# Side chains at the interface of a TonB-domain minibinder

The surface covered by this 70-residue minibinder runs along an exposed strand edge and its neighbouring loops, offering both backbone hydrogen bonds and hydrophobic patches. It belongs to a TonB C-terminal domain-containing protein from Acinetobacter. All structures and changes in binding described here were computed, and none was checked by experiment.

Target sequence: MLNKLFFCALFLSLSGCAATQVDYIKMEKLDPYSTDKLIIDGVEFNFKDISNNENIWVYLPNITVYNSELENRYREIEFLVFIDKRGYVRHIKVYKSTGLENLDRKIVHLLINKARTKVWLKDGKPEWIVAQQKMVFIPE

Starting binder: MKKLKNVTIYEFNAFPYKKGDENYLKMQLFTLKGKKVFEKSFLFKDPKTKEEKEKAFEEFIEEAKKFLKQ

Structure prediction before any mutation:
């Protein structure tokens, strides 16, 4: 007779990868004068506090994408990345899709689950940050 | 299927700067590991519309594609 707890543990280990959904946001452009607020994990961000694009990544996994997935066209993704006090990606809001939901999902999944960023300090203490990022996909 | 060409993914950055009395916009591509692989500066007096910025980006991408195509 198989142990029911053993089967439950196996099923739980398999469920995480299929649940990634892309959080799309309607942002015609970033507006530092907007009074809109973003709340992620109970942390409040103002649009004026979104940092510009910069190289933030300490570790990114390799990402395999084929020309056929892009239909032989360059693609781009623009998103806000919400980074906790330890340099982990906690959330992503995509405001410019690649036009390919599966590619968007692949990128978001990898960033949330496997990426690391530097840690930002405010007055010597680690702080949450929101950063604007843009990636470009160029077929060979 | 895997024999098809791979896609290269780049991080894009752009920022204004001044040289003398002229304003420029520098656009850059980096590998995901942070190595700069292409850049170009555009004379940029006053981009007036979203469309003008998008056209500059498209020109930059086409030039990058040609440069990186080897």
């Amino acid at each position: 007779m198989l142990n029911k707890l053993f089967f439950c543990a196996l099923f739980l280990s398999l469920s995480g990868c299929a649940a990634t959904q892309v959080d799309y946001i309607k942002m015609e452009k970033l507006d530092p004068y907007s009074t809109d607020k973003l709340i992620i994990d109970g942390v409040e961000f103002n649009f004026k506090d979104i940092s510009n694009n910069e190289n933030i990544w300490v570790y990114l996994p390799n990402i395999t994408v084929y020309n056929s997935e892009l239909e032989n066209r360059y693609r781009e993704i623009e998103f806000l990345v919400f980074i906790d006090k330890r340099g982990y990606v906690r959330h992503i809001k995509v405001y410019k899709s690649t036009g390919l939901e599966n590619l968007d999902r692949k990128i978001v999944h990898l960033l949330i689950n496997k990426a690391r960023t530097k840690v930002w300090l405010k007055d010597g203490k680690p702080e949450w940050i929101v950063a604007q990022q843009k990636m470009v996909f160029i077929p060979e | 299927m895997k024999k098809l060409k791979n896609v290269t993914i780049y991080e894009f950055n752009a920022f204004p700067y001044k040289k003398g009395d002229e304003n420029y916009l520098k656009m850059q591509l980096f590998t995901l590991k942070g190595k700069k692989v292409f850049e170009k500066s555009f004379l940029f007096k006053d981009p007036k519309t979203k469309e003008e910025k998008e056209k500059a980006f498209e020109e930059f991408i086409e030039e990058a594609k040609k440069f990186l195509k080897q």

At the start, binder T8, Y10 and F12 paired through their backbones with target I138, V136 and K134, while binder K5 and V7 paired with target N67 and V65. Each variant was made from, and compared with, the best design so far, called the incumbent.

## 1. K5S and E62K

Binder loop residue K5 made a backbone hydrogen bond to target N67, and helix residue E62 grazed target Y74. The variant ranked about the same and was not kept. S5 only brushed target V65, K62 had no stable partner, and hydrogen bonds were also lost elsewhere. The contacts do not explain why this cost so little.

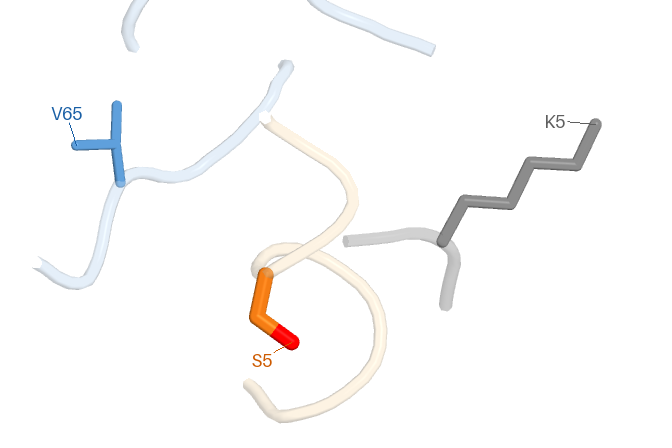
K5S near target V65, with the old binder overlaid on the new pose (old side chain gray, new orange, target residues blue). Here and below, any dashes link polar atoms that lie close in one sampled model; a bond that most other predictions lack is treated as absent in the text.

## 2. V7I and E62K

Binder loop residue V7 nestled among target V65, Y66, N67, L70, F137 and I138, while E62 lay near target Y74. Computed binding went down, and no reliable pose emerged. Since E62K had been tolerated in variant 1, the likelier cause was isoleucine's extra carbon crowding a snug site.

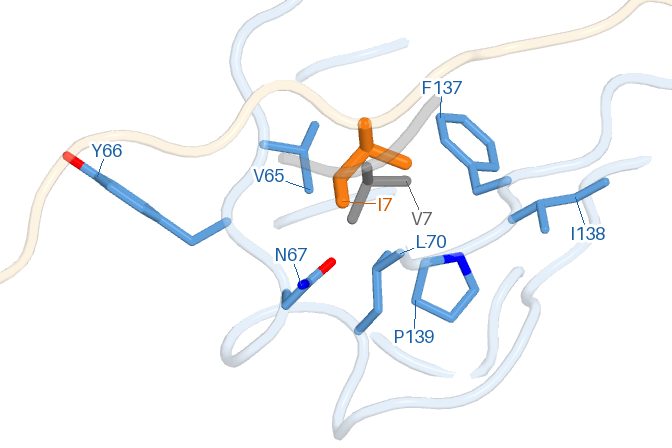
V7I among target V65, L70, F137 and I138.

## 3. K2V and V7L

Leucine replaced the same enclosed valine, and valine replaced binder K2, a loop residue without lasting contacts. This variant ranked worse and could not be placed confidently on the target. Position 7 probably has little room for a larger side chain, although neither edit there was tested alone.

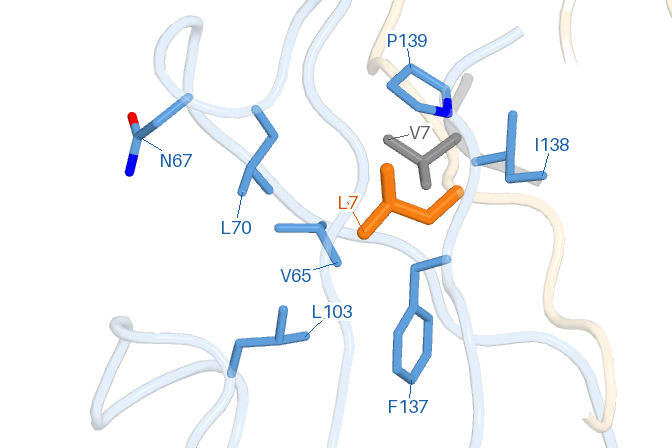
V7L among target V65, L70, L103 and F137.

## 4. L4R and E11D

Binder L4, in the loop, grazed target Y66, and E11, in the first strand, hydrogen-bonded to target W57. The ranking held level, so the incumbent stayed. R4 lay against target T64 and Y66, while the shorter D11 lost the hydrogen bond. Either both changes mattered little or they cancelled.

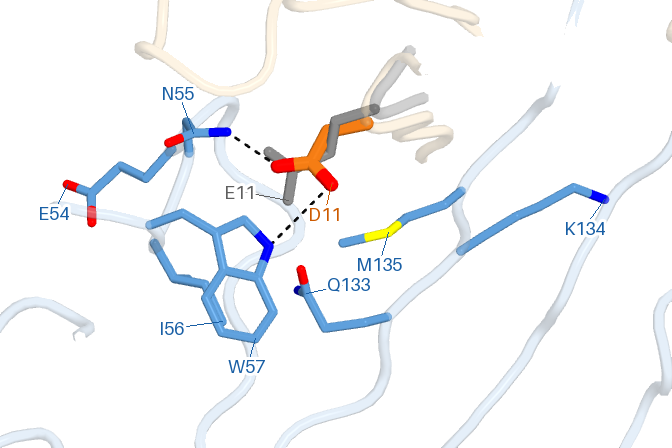
E11D near target N55, W57 and M135.

## 5. L4D and K53Q

Binder L4 had only its light contact with target Y66, and helix residue K53 had no regular partner. Computed binding went up sharply, and both edits entered the incumbent.

D4 rested against target Y66 and S68, hydrogen-bonding to the backbone of N67 and S68 and to the S68 side chain. Those two residues begin a helix, where a short carboxylate can accept hydrogen bonds from free backbone NH groups. Such capping plausibly explains the gain, as Q53 made no stable contact, but the edits were not separated.

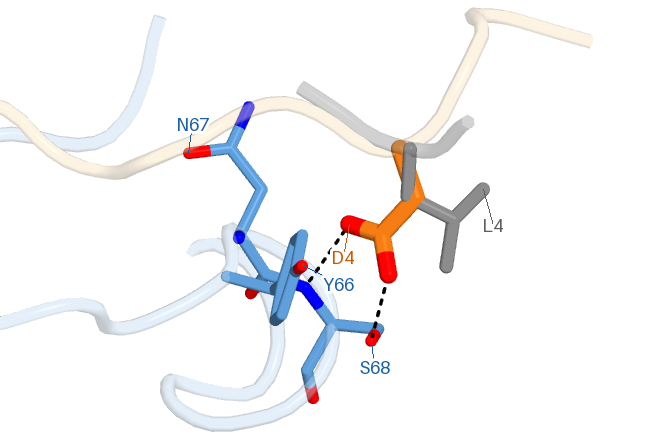
L4D beside target Y66, N67 and S68.

## 6. E11L

In the new incumbent, binder E11 had lost its hydrogen bond and merely skirted target W57, M135 and their neighbours. Leucine ranked better and was carried forward. It packed against target W57, L60 and M135, and binder L32 gained contact with target I63. This nonpolar patch apparently suited a hydrocarbon better than a carboxylate, which is costly to strip of water.

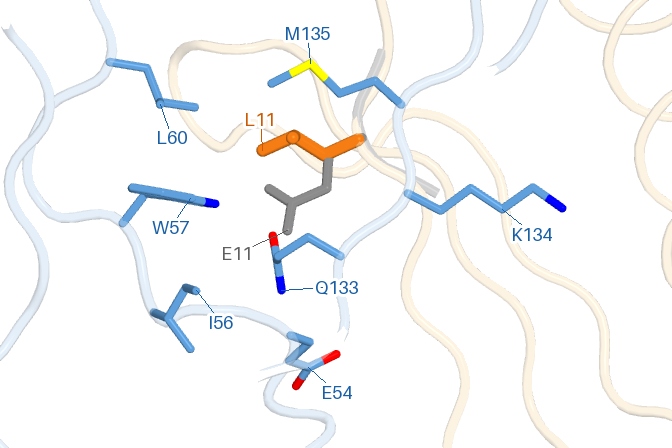
E11L facing target W57, L60 and M135.

## 7. D4F and L29A

Binder D4 hydrogen-bonded to target N67 and S68, and L29, in the second strand, brushed target V136. The pair of edits ranked far worse, with no trustworthy pose. Phenylalanine cannot cap a helix, which is a likely reason, though shrinking L29 may also have weakened the binder's fold.

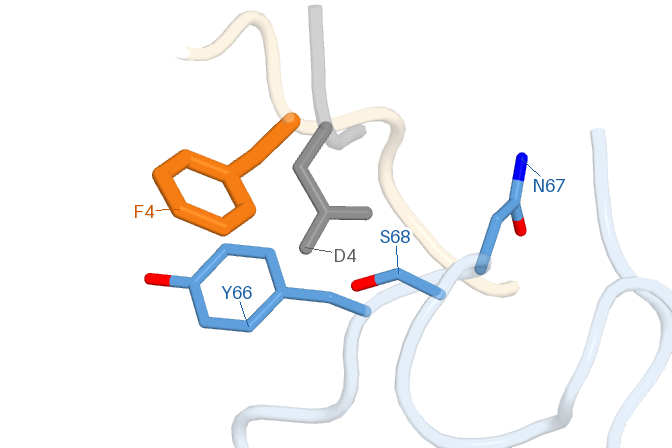
D4F beside target Y66, N67 and S68.

## 8. A14I and L32Y

Binder strand residue A14 used its backbone to hydrogen-bond to target N52, while loop residue L32 sat against target L60 and I63. Computed binding went down. I14 lost that bond and only grazed target N53, Y32 kept leucine's partners, and binder N13 gained contacts with target N53. The lost bond or the added bulk could have been responsible.

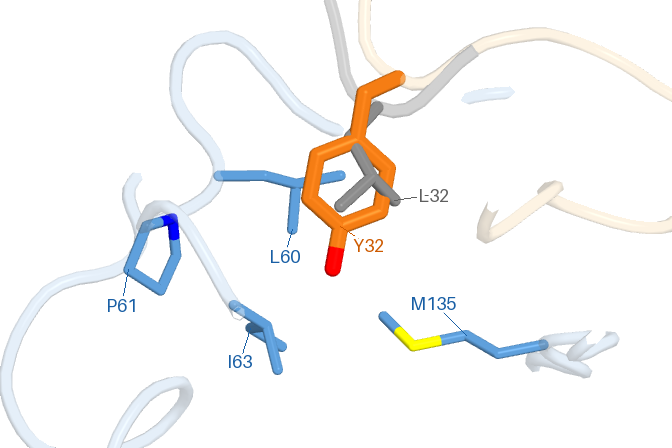
L32Y near target L60, P61, I63 and M135.

## 9. K5W

Binder K5 held target N67 through a backbone hydrogen bond. Tryptophan left computed binding essentially unchanged and was not adopted. W5 made the same bond, suggesting that the main chain mattered more here than the side chain.

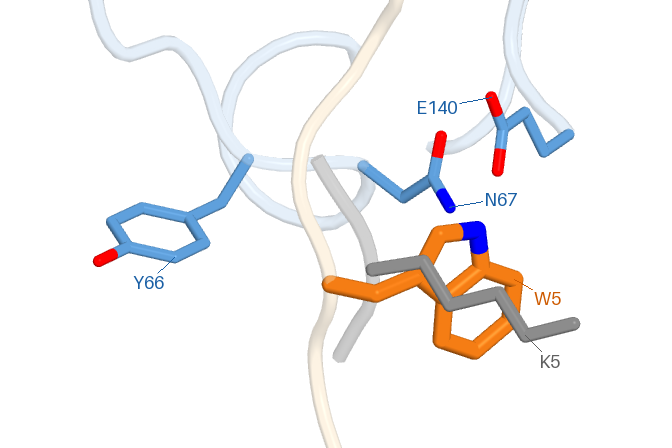
K5W near target Y66, N67 and E140.

## 10. Q28K and I61E

Binder Q28, in the second strand, hydrogen-bonded to target E54, and helix residue I61 leaned on target Y74. Computed binding went down steeply. K28 switched to target N53, E61 still met target Y74, and binder V7 lost contact with target I138. A charge against a largely nonpolar surface was probably costly, but Q28K may share the blame.

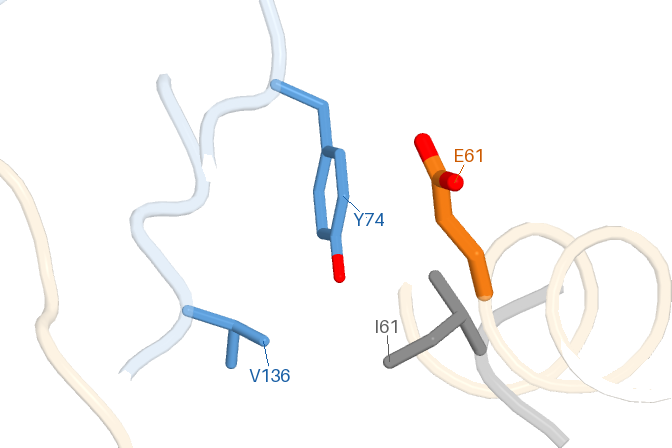
I61E beside target Y74 and V136.

## 11. F57Y

From the binder's helix, F57 lay against target E76 and K134. Tyrosine ranked about level, leaving the incumbent in place. It kept that packing and added hydrogen bonds to target Y74, E76 and K134. These may simply have replaced bonds to water, giving little net benefit.

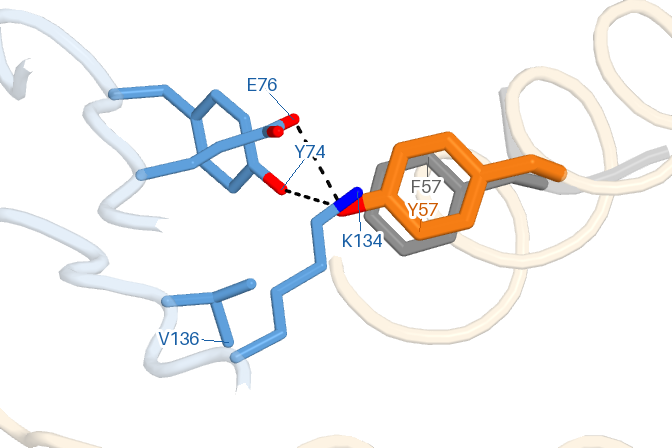
F57Y among target Y74, E76, K134 and V136.

## 12. N6P and I9P

In the binder's loop, N6 loosely touched target T64 through N67 and E140, while I9 packed against target I63, M135 and F137. The variant ranked better and became the incumbent.

P6 settled on target Y66 and P9 retained isoleucine's partners, although binder V7 lost some packing. Proline restricts the backbone, so the edits may have held the loop nearer its bound shape. Neither can be credited alone.

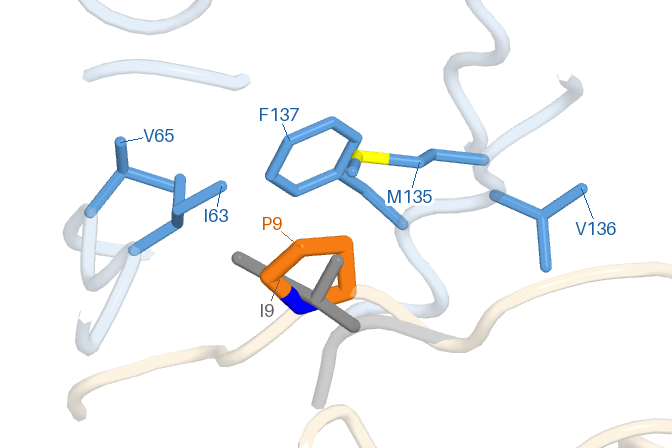
I9P against target I63, M135 and F137.

## 13. L11Y and L29K

Binder L11 occupied the patch formed by target W57, L60 and M135, and L29 lightly touched target V136 and I138. The result ranked far worse, and its pose was uncertain. Tyrosine may have been too large or polar for the patch. However, both variants that replaced L29 fared very poorly, so that leucine may matter too.

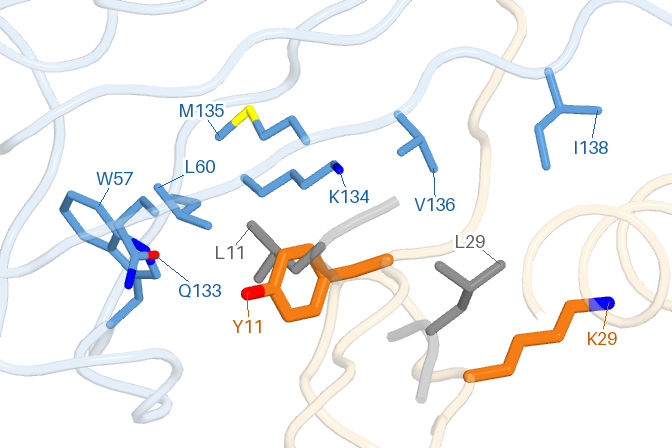
L11Y and L29K, overlaid on the earlier design's pose, near target W57, L60, M135, V136 and I138.

## 14. F12E and F57R

Both binder phenylalanines, F12 on the strand and F57 on the helix, rested on target K134. With these edits, computed binding went down. E12 kept its backbone pairing and packing, while R57 formed a salt bridge with target E76 but approached the positive target K96. Repulsion and lost aromatic surface may have outweighed the bridge.

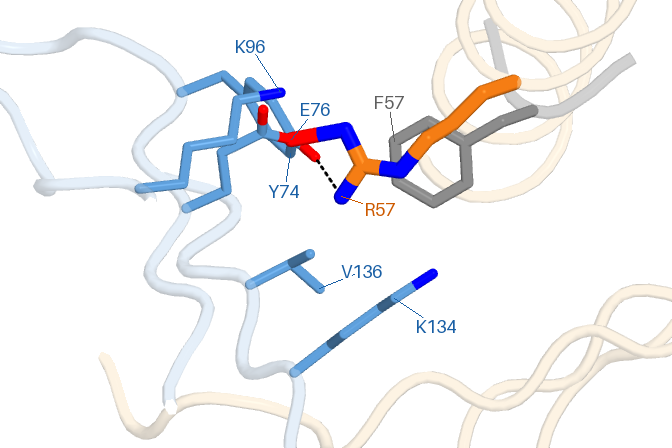
F57R near target E76, K96 and K134.

## 15. N13K and A14H

On the binder's first strand, N13 grazed target N53 and E54, and A14 grazed N53. The ranking hardly moved, and neither edit was kept. K13 hydrogen-bonded to the backbone of target E54 and lay along N55, while H14 found no lasting partner. Contacts with this polar loop seemed to add little.

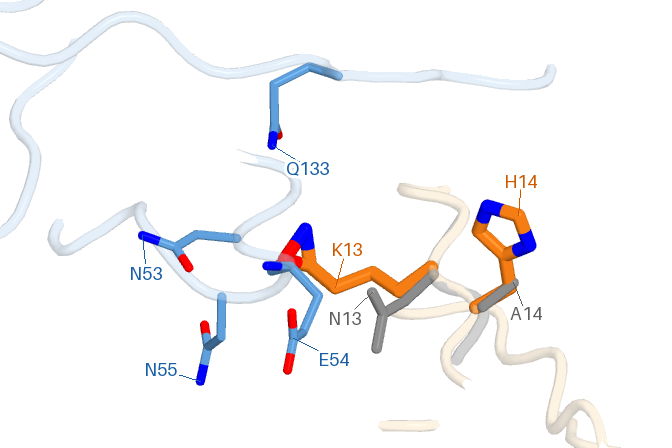
N13K and A14H near target N53, E54 and N55.

## 16. P9M

Binder P9 sat against target I63, M135 and F137. Methionine ranked worse. It reached the same residues, while binder V7 gained packing and binder L32 lost touch with target I63. Because position 9 kept its partners, the result suggests that proline's compact, rigid ring was useful in itself.

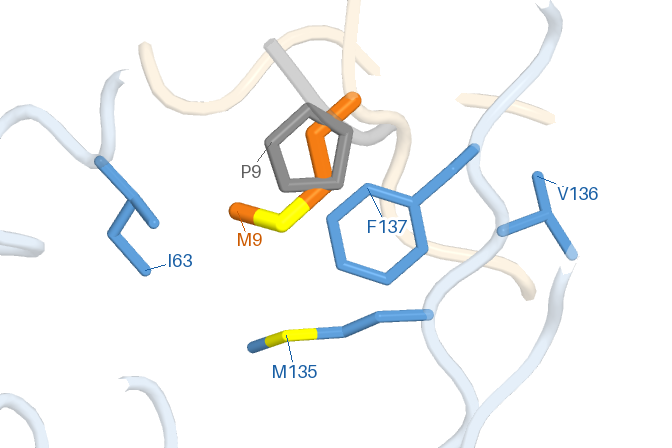
P9M against target I63, M135 and F137.

## 17. K48P and K65R

Binder loop residue K48 had no stable contact, and helix residue K65 lay on target Y74 and I138. Computed binding went up, and both edits were kept. P48 packed against target Y33, R65 retained target I138, and binder F15 and P16 gained contacts with target N53 and P32, respectively. Proline sits well against aromatic rings, a plausible source of the gain, though R65 may have contributed.

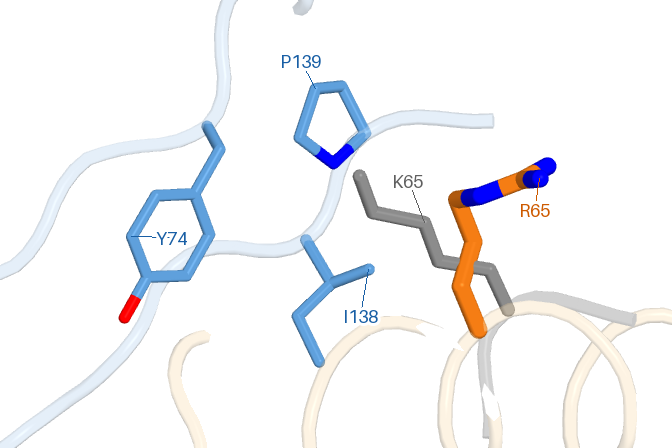
K65R near target Y74, I138 and P139.

## 18. K5N and I61T

Binder K5 now formed a salt bridge with target E140 besides its backbone bond, and I61 touched target Y74 and V136. The variant ranked worse. N5 kept only the backbone bond, and T61 lost target V136. Earlier tolerance at position 5 points toward the smaller, more polar threonine as the cause, but the lost salt bridge may also have counted.

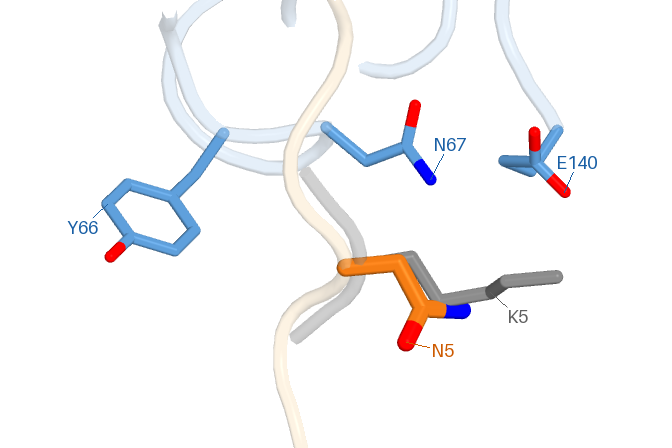
K5N near target Y66, N67 and E140.

## The final design and what the target wants

Variant 17 was the overall best, carrying L4D, N6P, I9P, E11L, K48P, K53Q and K65R. It ranked far better than the start, and its interface was predicted with confidence.

Final binder: MKKDKPVTPYLFNAFPYKKGDENYLKMQLFTLKGKKVFEKSFLFKDPPTKEEQEKAFEEFIEEARKFLKQ

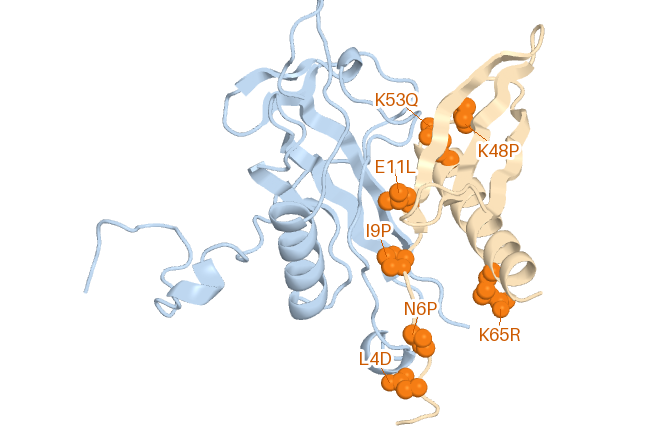
The final complex, with the target pale blue, the binder pale orange and side chains that differ from the start as orange spheres.

The predictions favor a binder that pairs its backbone with target K134 and V136 and fits its side chains closely to the surface nearby. They favor aspartate at binder position 4 beside the start of a target helix, a small valine at 7, proline at 9, and leucine at 11 against target W57, L60 and M135. Prolines at binder positions 6 and 48 appear to suit target Y66 and Y33, although each arrived with another edit. On the binder's helix, an aromatic ring at 57 and isoleucine at 61 are preferred.

The changes to avoid, inferred from paired edits, are extra bulk at binder positions 7 and 11, phenylalanine at 4, polar residues at 61, charges replacing the rings at 12 and 57, and loss of L29. Added hydrogen bonds at the polar margins did not by themselves raise computed binding.